Target, a nucleotidyltransferase family protein from Eubacteriales: MSEEMKELYRQIAKIGRQYGAAKVVLYGSRARGDNRQRSDIDLAIYGIDDRGRQAQLAQAIEDLPTLLDFDLVFVRADTDPKLLQNIEKDGVSLMSKYEEKRDK

Starting antibody Fv, with VH and VL each numbered sequentially: VH: QVQLQQSGAELVKPGASVKLSCKASGYFLTGDRTQWVKQRPGQGLEWIGEINPSKGRINYNQKFKGKATLTVDTSSSTAYMQLSSLTSEDSAVYYCANVDFYDIYWGQGTTLTVSS VL: DVVMTQTPLSLPVSLGDQASISCRSSQSFLDLNNNIKLHWYLQKPGQSPKLLIYKIFYRTSGVPDRFSGSGSGTDFTLKISRVEAEDLGVYFCSQSDYEPTTFGGGTKLEIK

The two are predicted to dock like this:
């Protein structure tokens, strides 16, 4: 994973925390490690049900200074079960509020 | 170090078809999103379309539907554009381009001349 | 299709001059986020285009800070604070927010 991608993932995690997400999960080809360098970035965002805050978080992600595209899913109780299975199987957490309690 | 190497110049007759290639080099497979652009002298740049194999998507400029067919061979990191039913209006330099994190890389171009 | 109109078509300069190139779109990009896909390219004779600035403002690696981009709505500008010989060539803007991607007609930056 390139230094550029590590920095981008750190910025995504920071934005997730700023907007109060419970968890931000990378999934799809980048999470599986079978991606090309220029693949879209698939993100699943948990714990934000307010449409206004969803839009603000999405805008903050989309405003990151990269030419790559993002595909965002805000996870709800009625999210497609097949998608949830793929996220659970392959997903890599970029941030979780439970994991952050131990940071310096 | 990522380079796009395009196939050589083509001289073809009207009515024929041609298949142009664009090979990505480097230690990753590149070309997940490959765009194709036409440039005629004095007429600027025209976007032909884009192929994104990881999403199963091909987007064509409506002007080039039926003229251009985009494909990719991911095992060889090579994108292709076939142009059919060639006329003199198809004479141009054709570029491929790949989008990266902070740059767009262009191939060197392929000159196509359609002449009787 | 969104038309991107560049002015001037030819911009003769002396080395060290400031240069300003305009790109006007037929459709507004009134999105207030920084995800407006308006880019600037330089094409030198016999070469392919090379990206200079993406998303209005961001210089690619290796592009000196004498290049800057600005604009909003329908009006976008590329500025070169002090022209050097390696800056000569044809400049294009592009937009990819509206399908299809379209390019400006180009501005030739050349020595007087």
């Amino acid at each position: 994973m390139s230094e550029e991608m590590k920095e981008l993932y750190r910025q995504i995690a920071k934005i997730g925390r700023q907007y109060g997400a419970a968890k931000v999960v990378l999934y799809g080809s980048r999470a599986r490690g079978d991606n090309r360098q220029r693949s879209d970035i698939d993100l699943a965002i948990y714990g934000i049900d307010d449409r206004g805050r969803q839009a603000q978080l999405a805008q903050a992600i989309e405003d990151l200074p990269t030419l790559l595209d993002f595909d965002l899913v805000f996870v709800r109780a009625d999210t497609d079960p097949k998608l949830l299975q793929n996220i659970e199987k392959d997903g890599v957490s970029l941030m979780s509020k439970y994991e952050e309690k131990r940071d310096k | 170090q990522v380079q796009l190497q395009q196939s050589g110049a083509e001289l073809v007759k009207p009515g024929a078809s041609v298949k142009l290639s664009c090979k990505a080099s480097g230690y990753f497979l590149t070309g997940d999103r490959t765009q194709w652009v036409k440039q005629r002298p004095g007429q600027g740049l025209e976007w032909i379309g884009e192929i994104n194999p990881s999403k199963g998507r091909i987007n064509y400029n409506q002007k080039f539907k039926g003229k251009a067919t985009l494909t990719v061979d991911t095992s060889s990191s090579t994108a292709y554009m076939q142009l059919s039913s060639l006329t003199s209006e198809d004479s141009a330099v054709y570029y491929c381009a790949n989008v990266d994190f902070y740059d767009i890389y262009w191939g060197q171009g392929t000159t196509l001349t359609v002449s009787s | 299709d969104v038309v991107m109109t560049q002015t001037p078509l030819s911009l003769p300069v002396s080395l060290g001059d400031q240069a300003s190139i305009s790109c006007r779109s037929s459709q507004s990009f009134l999105d207030l986020n920084n995800n407006i896909k308006l880019h600037w390219y330089l094409q030198k004779p016999g070469q392919s285009p090379k990206l200079l600035i993406y998303k209005i403002f961001y210089r690619t690696s290796g592009v000196p800070d004498r290049f800057s981009g600005s604009g909003s709505g329908t009006d976008f500008t590329l500025k070169i604070s002090r022209v050097e010989a390696e800056d000569l060539g044809v400049y294009f803007c592009s937009q990819s927010d509206y399908e299809p991607t379209t390019f400006g007609g180009g501005t030739k930056l050349e020595i007087k």

All structures and outcomes here are computed predictions for the binding interface, not measurements.

## Mutant 1: VH F101N and VL N33D

My read on VH F101N with VL N33D was a probable loss in affinity. In CDR-H3, VH F101 had packed against target M5 and L68, while VL N33 lay against target Q59 and D63. The mutant could not be placed reliably. A polar group among hydrophobic residues, or an acid beside another acid, may have been responsible.

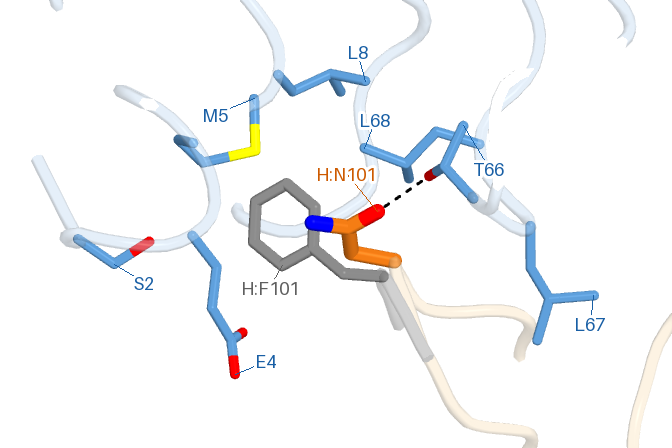
VH F101N near target M5 and L68, with the old side chain gray, the new one orange and target residues blue. Throughout, dashed lines are the polar contacts of just the one model drawn; the discussion ignores those that don't recur across predictions.

## Mutant 2: VH N98D and V99Y

With VH N98D and V99Y, binding was expected to decrease relative to the best design so far. These CDR-H3 positions had touched target R38 and L67, respectively. Aspartate might have complemented the arginine, but no dependable complex emerged, perhaps because tyrosine needed more room than valine.

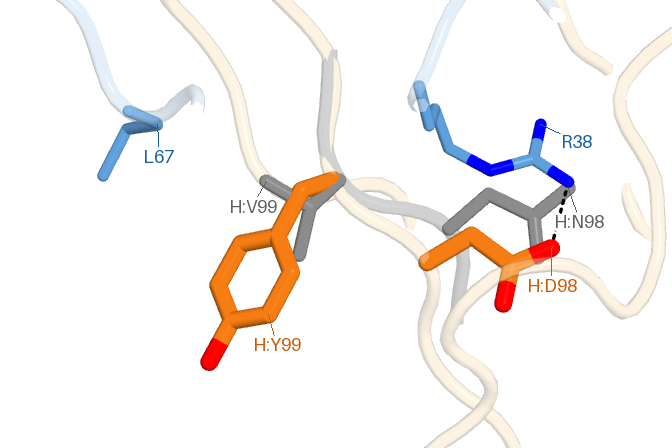
VH N98D and V99Y near target R38 and L67.

## Mutant 3: VH R33Y and VL N33L

My guess was that VH R33Y with VL N33L weakened binding. VH R33 in CDR-H1 had formed a salt bridge with target D69, which tyrosine could not replace, and leucine put a nonpolar group where target Q59 and D63 had been neighbors. The binding geometry became uncertain.

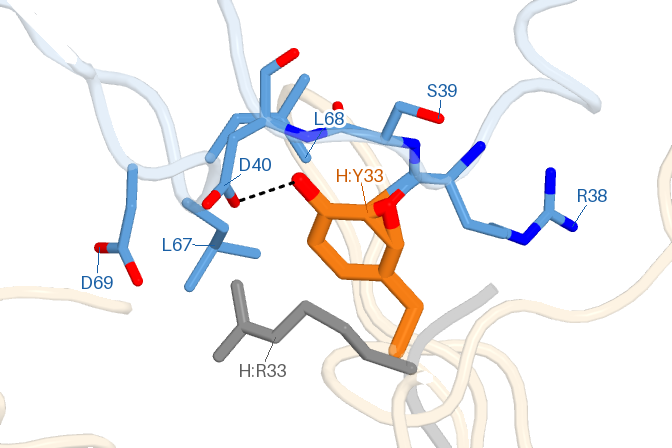
VH R33Y near target D40 and D69.

## Mutant 4: VH I104Y and VL K55S

VH I104Y with VL K55S probably cost affinity. VH I104 had rested on target L67, and VL K55 in CDR-L2 had hydrogen-bonded to the backbone of target T66. The model found no convincing arrangement, possibly because serine was too short or tyrosine too bulky.

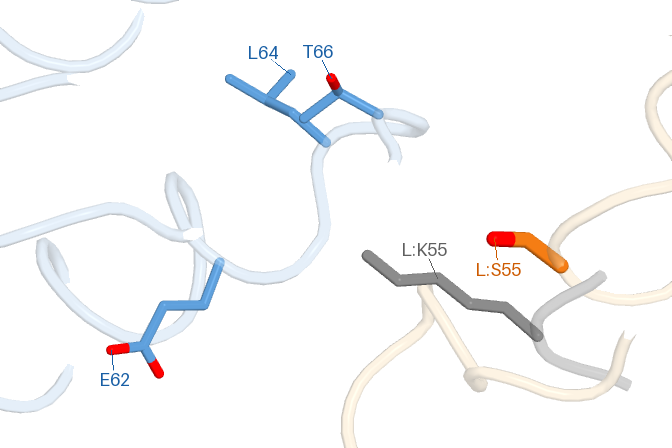
VL K55S near target E62, L64 and T66.

## Mutant 5: VH N52I and Y102N

Binding with VH N52I and Y102N was expected to stay about level, and neither mutation was kept. VH N52 had only grazed target D40, and isoleucine made no lasting contact. VH Y102 had covered target E4, P65 and T66, whereas asparagine merely brushed L67. Neighboring VH F101 picked up target E4 and T66, perhaps compensating.

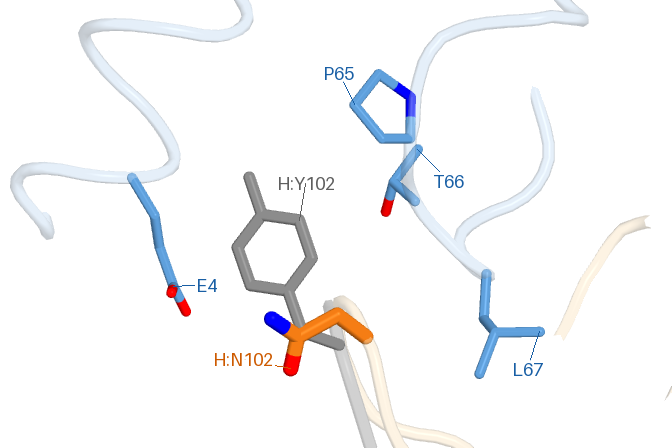
VH Y102N near target E4, P65, T66 and L67.

## Mutant 6: VH V99R and Y105D

I guessed that VH V99R with Y105D weakened binding. VH Y105 had no regular target partner, but VH V99 had packed against target L67. No trustworthy complex was obtained. A long, charged side chain may have suited that hydrophobic spot poorly.

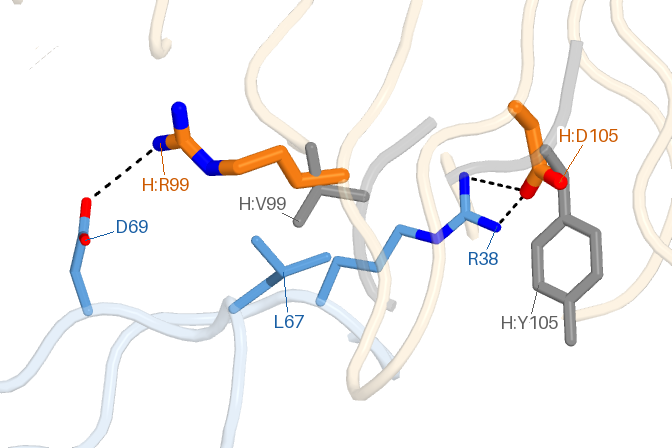
VH V99R and Y105D with target R38, L67 and D69.

## Mutant 7: VH V99L and Y102W

My read on VH V99L with Y102W was another likely drop in affinity. Both enlarged side chains that had met the target's P65–L67 loop, and the mutant's placement was unresolved. Every replacement of VH V99 had been larger, suggesting limited space, although none was tested alone.

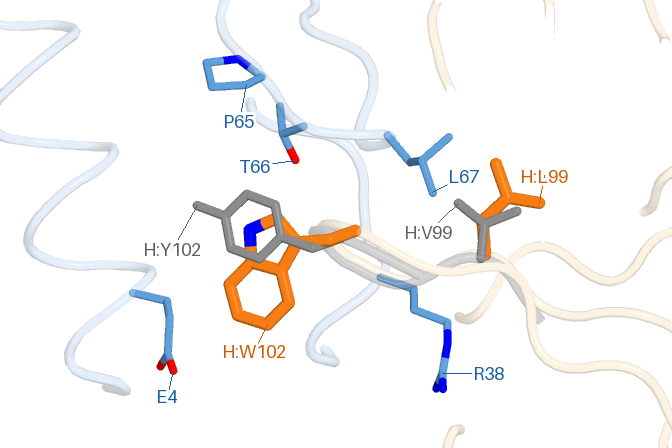
VH V99L and Y102W near target E4, P65, T66 and L67.

## Mutant 8: VH F101V and VL Y54F

With VH F101V and VL Y54F, binding was expected to increase greatly, and this became the best design so far. VH V101 gave up target L68 but packed against helix residues E4, M5 and L8, preserving its backbone hydrogen bonds to T66 and L67. In the framework, VL F54 still covered target P65–L67 but lost the hydrogen bond to the P65 backbone.

Elsewhere, VH R33 gained a salt bridge to target D40, and VL H39 reached target L67. A compact hydrophobic residue may have seated CDR-H3 better, but the two mutations shared the credit.

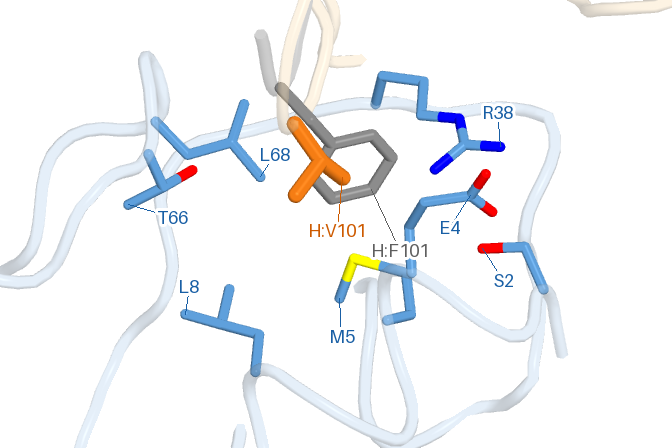
VH F101V near target E4, M5, L8 and L68.

## Mutant 9: VH F28G and Y102F

My guess was that VH F28G with Y102F weakened binding. VH position 28 made no persistent target contact either way, and VH F102 retained target E4, P65 and T66. The contacts did not explain the decline, though glycine might have loosened CDR-H1.

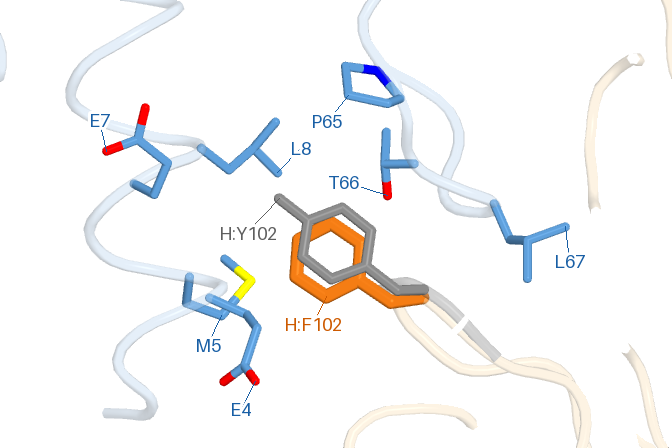
VH Y102F near target E4, P65 and T66.

## Mutant 10: VH G26E and Y102D

VH G26E with Y102D probably lowered affinity. VH position 26 stayed out of the interface, while VH D102 lost target P65 and T66 and brought a negative charge close to E4. Repulsion was a plausible cause, since neutral asparagine had been tolerated there in an earlier background.

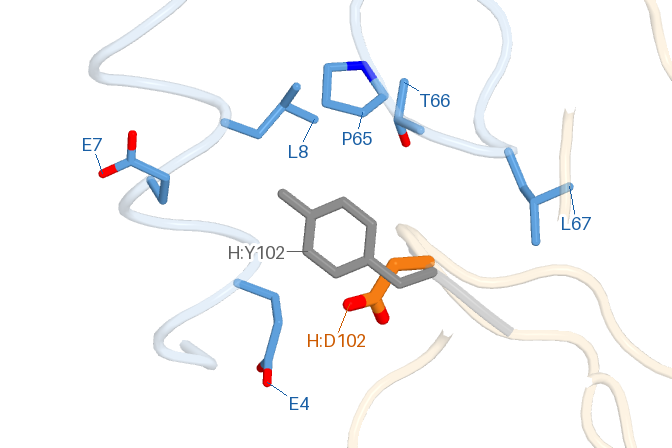
VH Y102D near target E4, P65 and T66.

## Mutant 11: VH Y27N and VL N35W

Once VH Y27N and VL N35W were introduced, binding was expected to decrease. VH N27 grazed target R36, which tyrosine had not engaged, and VL W35 pressed against target E62, which asparagine had only skimmed. These added contacts offered no clear reason for the loss.

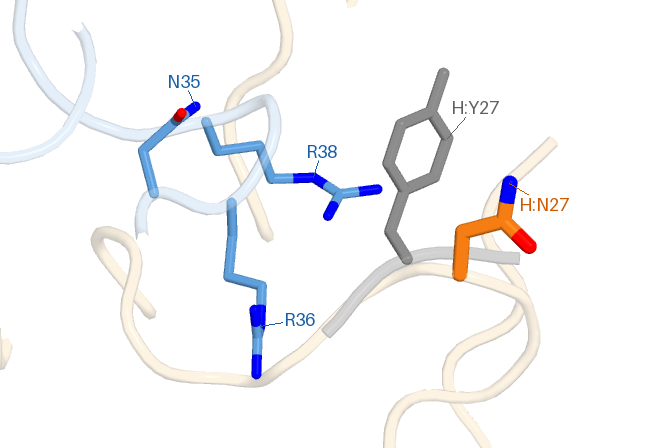
VH Y27N near target R36 and R38.

## Mutant 12: VL N34K and K37F

I guessed that VL N34K with K37F strengthened binding, and both CDR-L1 mutations were carried forward. VL position 34 remained in marginal contact with target D63. VL F37 exchanged lysine's salt bridge to target D69 for packing against L67 and D69, and VL L51 also reached target L67. Enclosing that leucine more fully may have outweighed the lost charge pair.

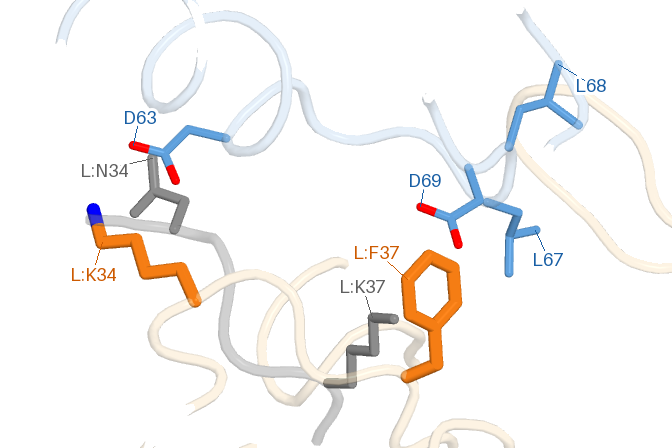
VL N34K and K37F near target D63, L67 and D69.

## Mutant 13: VH Y102F and VL F54Y

My read on VH Y102F with VL F54Y was a probable large loss in affinity. Both rings kept their packing partners, and VL Y54 recovered its hydrogen bond to the backbone of target P65. Elsewhere, VH R57 came close to the like-charged target R38. That repulsion may have contributed, but the contacts at the mutated positions did not account for the fall.

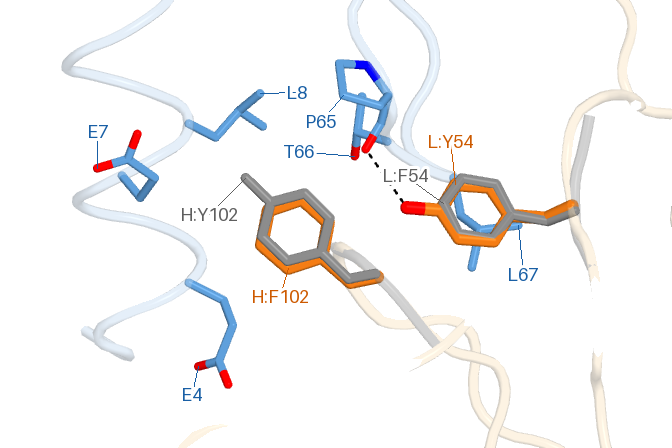
VH Y102F and VL F54Y near target E4, P65, T66 and L67.

## Mutant 14: VH D32N and VL F54Y

With VH D32N and VL F54Y, binding was expected to stay roughly level, so the best design so far stood. VH position 32 had no stable target contact before or after. VL Y54 again bonded to the backbone of target P65 without evident benefit. This cast suspicion on VH Y102F, or its pairing with VL F54Y, in the previous mutant.

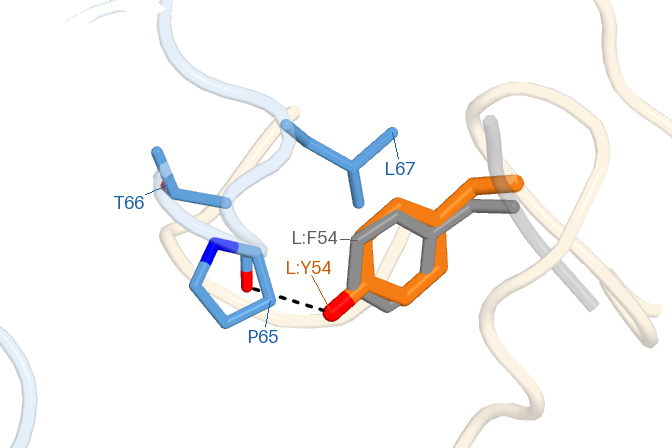
VL F54Y near target P65, T66 and L67.

## Mutant 15: VH D100A and VL K55R

My guess was that VH D100A with VL K55R strengthened binding, and both were retained. By then VH D100 only brushed target L67 and L68, as did alanine. VL K55 had hydrogen-bonded to the backbone of target L64 and T66, and arginine added that of E62. Its branched guanidinium group could serve several carbonyls at once, although removing an acid near two leucines may also have helped.

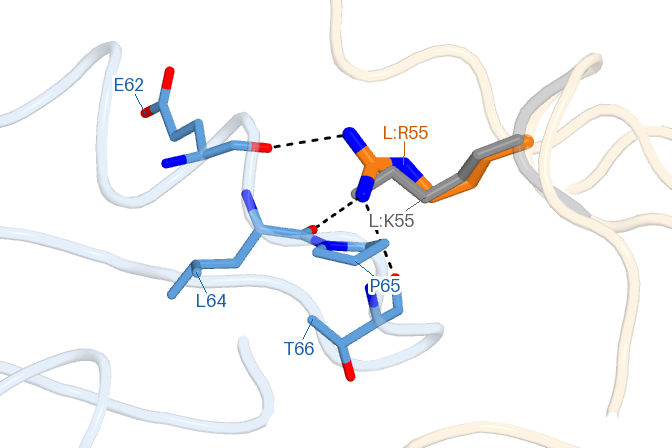
VL K55R near target E62, L64 and T66.

## Mutant 16: VL F37L and R55D

VL F37L with R55D probably brought a large loss in affinity. VL L37 lost the ring's contacts with target L67 and D69. VL D55, short and unable to donate side-chain hydrogen bonds, lost all three backbone partners and only grazed target T66. VL L51 also left target L67, suggesting that the hold on this loop had loosened.

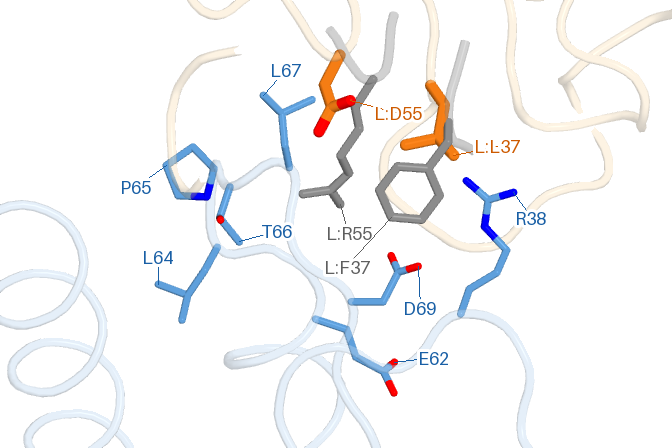
VL F37L and R55D near target E62, L64, T66, L67 and D69.

## Mutant 17: VH R57Y and VL F54Y

Binding with VH R57Y and VL F54Y was expected to stay about level, and neither was adopted. In CDR-H2, VH R57 had formed a salt bridge with target D40 and hydrogen bonds to the Q37 and S39 backbone, but tyrosine kept only the packing against R38. VL Y54 regained its bond to target P65. Either the arginine's polar contacts were dispensable or the changes offset each other.

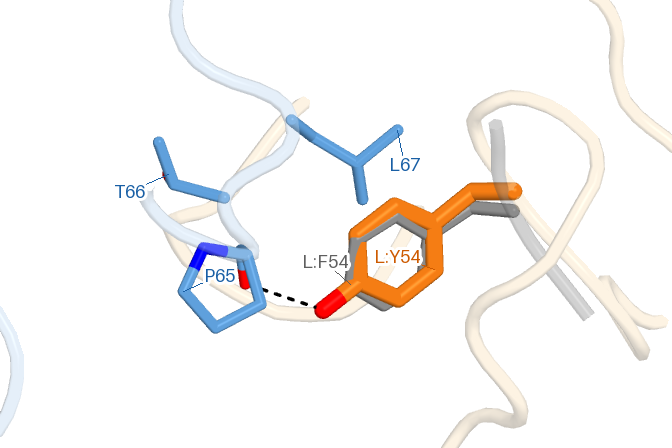
VL F54Y near target P65, T66 and L67.

## What the predictions favored

The best design overall was mutant 15, carrying VH D100A and F101V with VL N34K, K37F, Y54F and K55R. It had a confidently modelled interface and was predicted to bind far better than the starting Fv.

Final sequence: VH: QVQLQQSGAELVKPGASVKLSCKASGYFLTGDRTQWVKQRPGQGLEWIGEINPSKGRINYNQKFKGKATLTVDTSSSTAYMQLSSLTSEDSAVYYCANVAVYDIYWGQGTTLTVSS VL: DVVMTQTPLSLPVSLGDQASISCRSSQSFLDLNKNIFLHWYLQKPGQSPKLLIFRIFYRTSGVPDRFSGSGSGTDFTLKISRVEAEDLGVYFCSQSDYEPTTFGGGTKLEIK

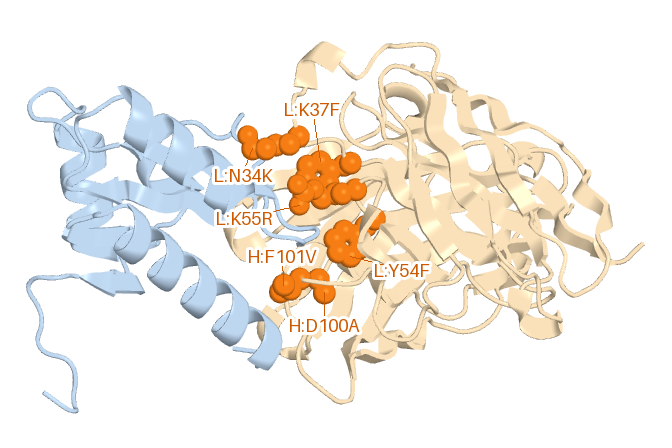
The whole final complex, with the target pale blue, the binder pale orange and side chains that differ from the start as orange spheres.

The predictions favored enclosing target L67 with hydrophobic and aromatic side chains, supplied by VH I104 and VL F37, H39, L51 and F54. At VL 54, tyrosine appeared about as suitable as phenylalanine. They also favored a compact hydrophobic residue at VH 101 against target M5 and L8, and a long hydrogen-bond donor at VL 55 for the backbone of target E62, L64 and T66. Basic residues at VH 33 and 55 complemented target D40 and D42, while VH R57 seemed replaceable.

Because mutations always came in pairs, the cautions remained inferences. The predictions argued against larger side chains at VH 99, asparagine at VH 101, aspartate, phenylalanine or tryptophan at VH 102, and short side chains at VL 55.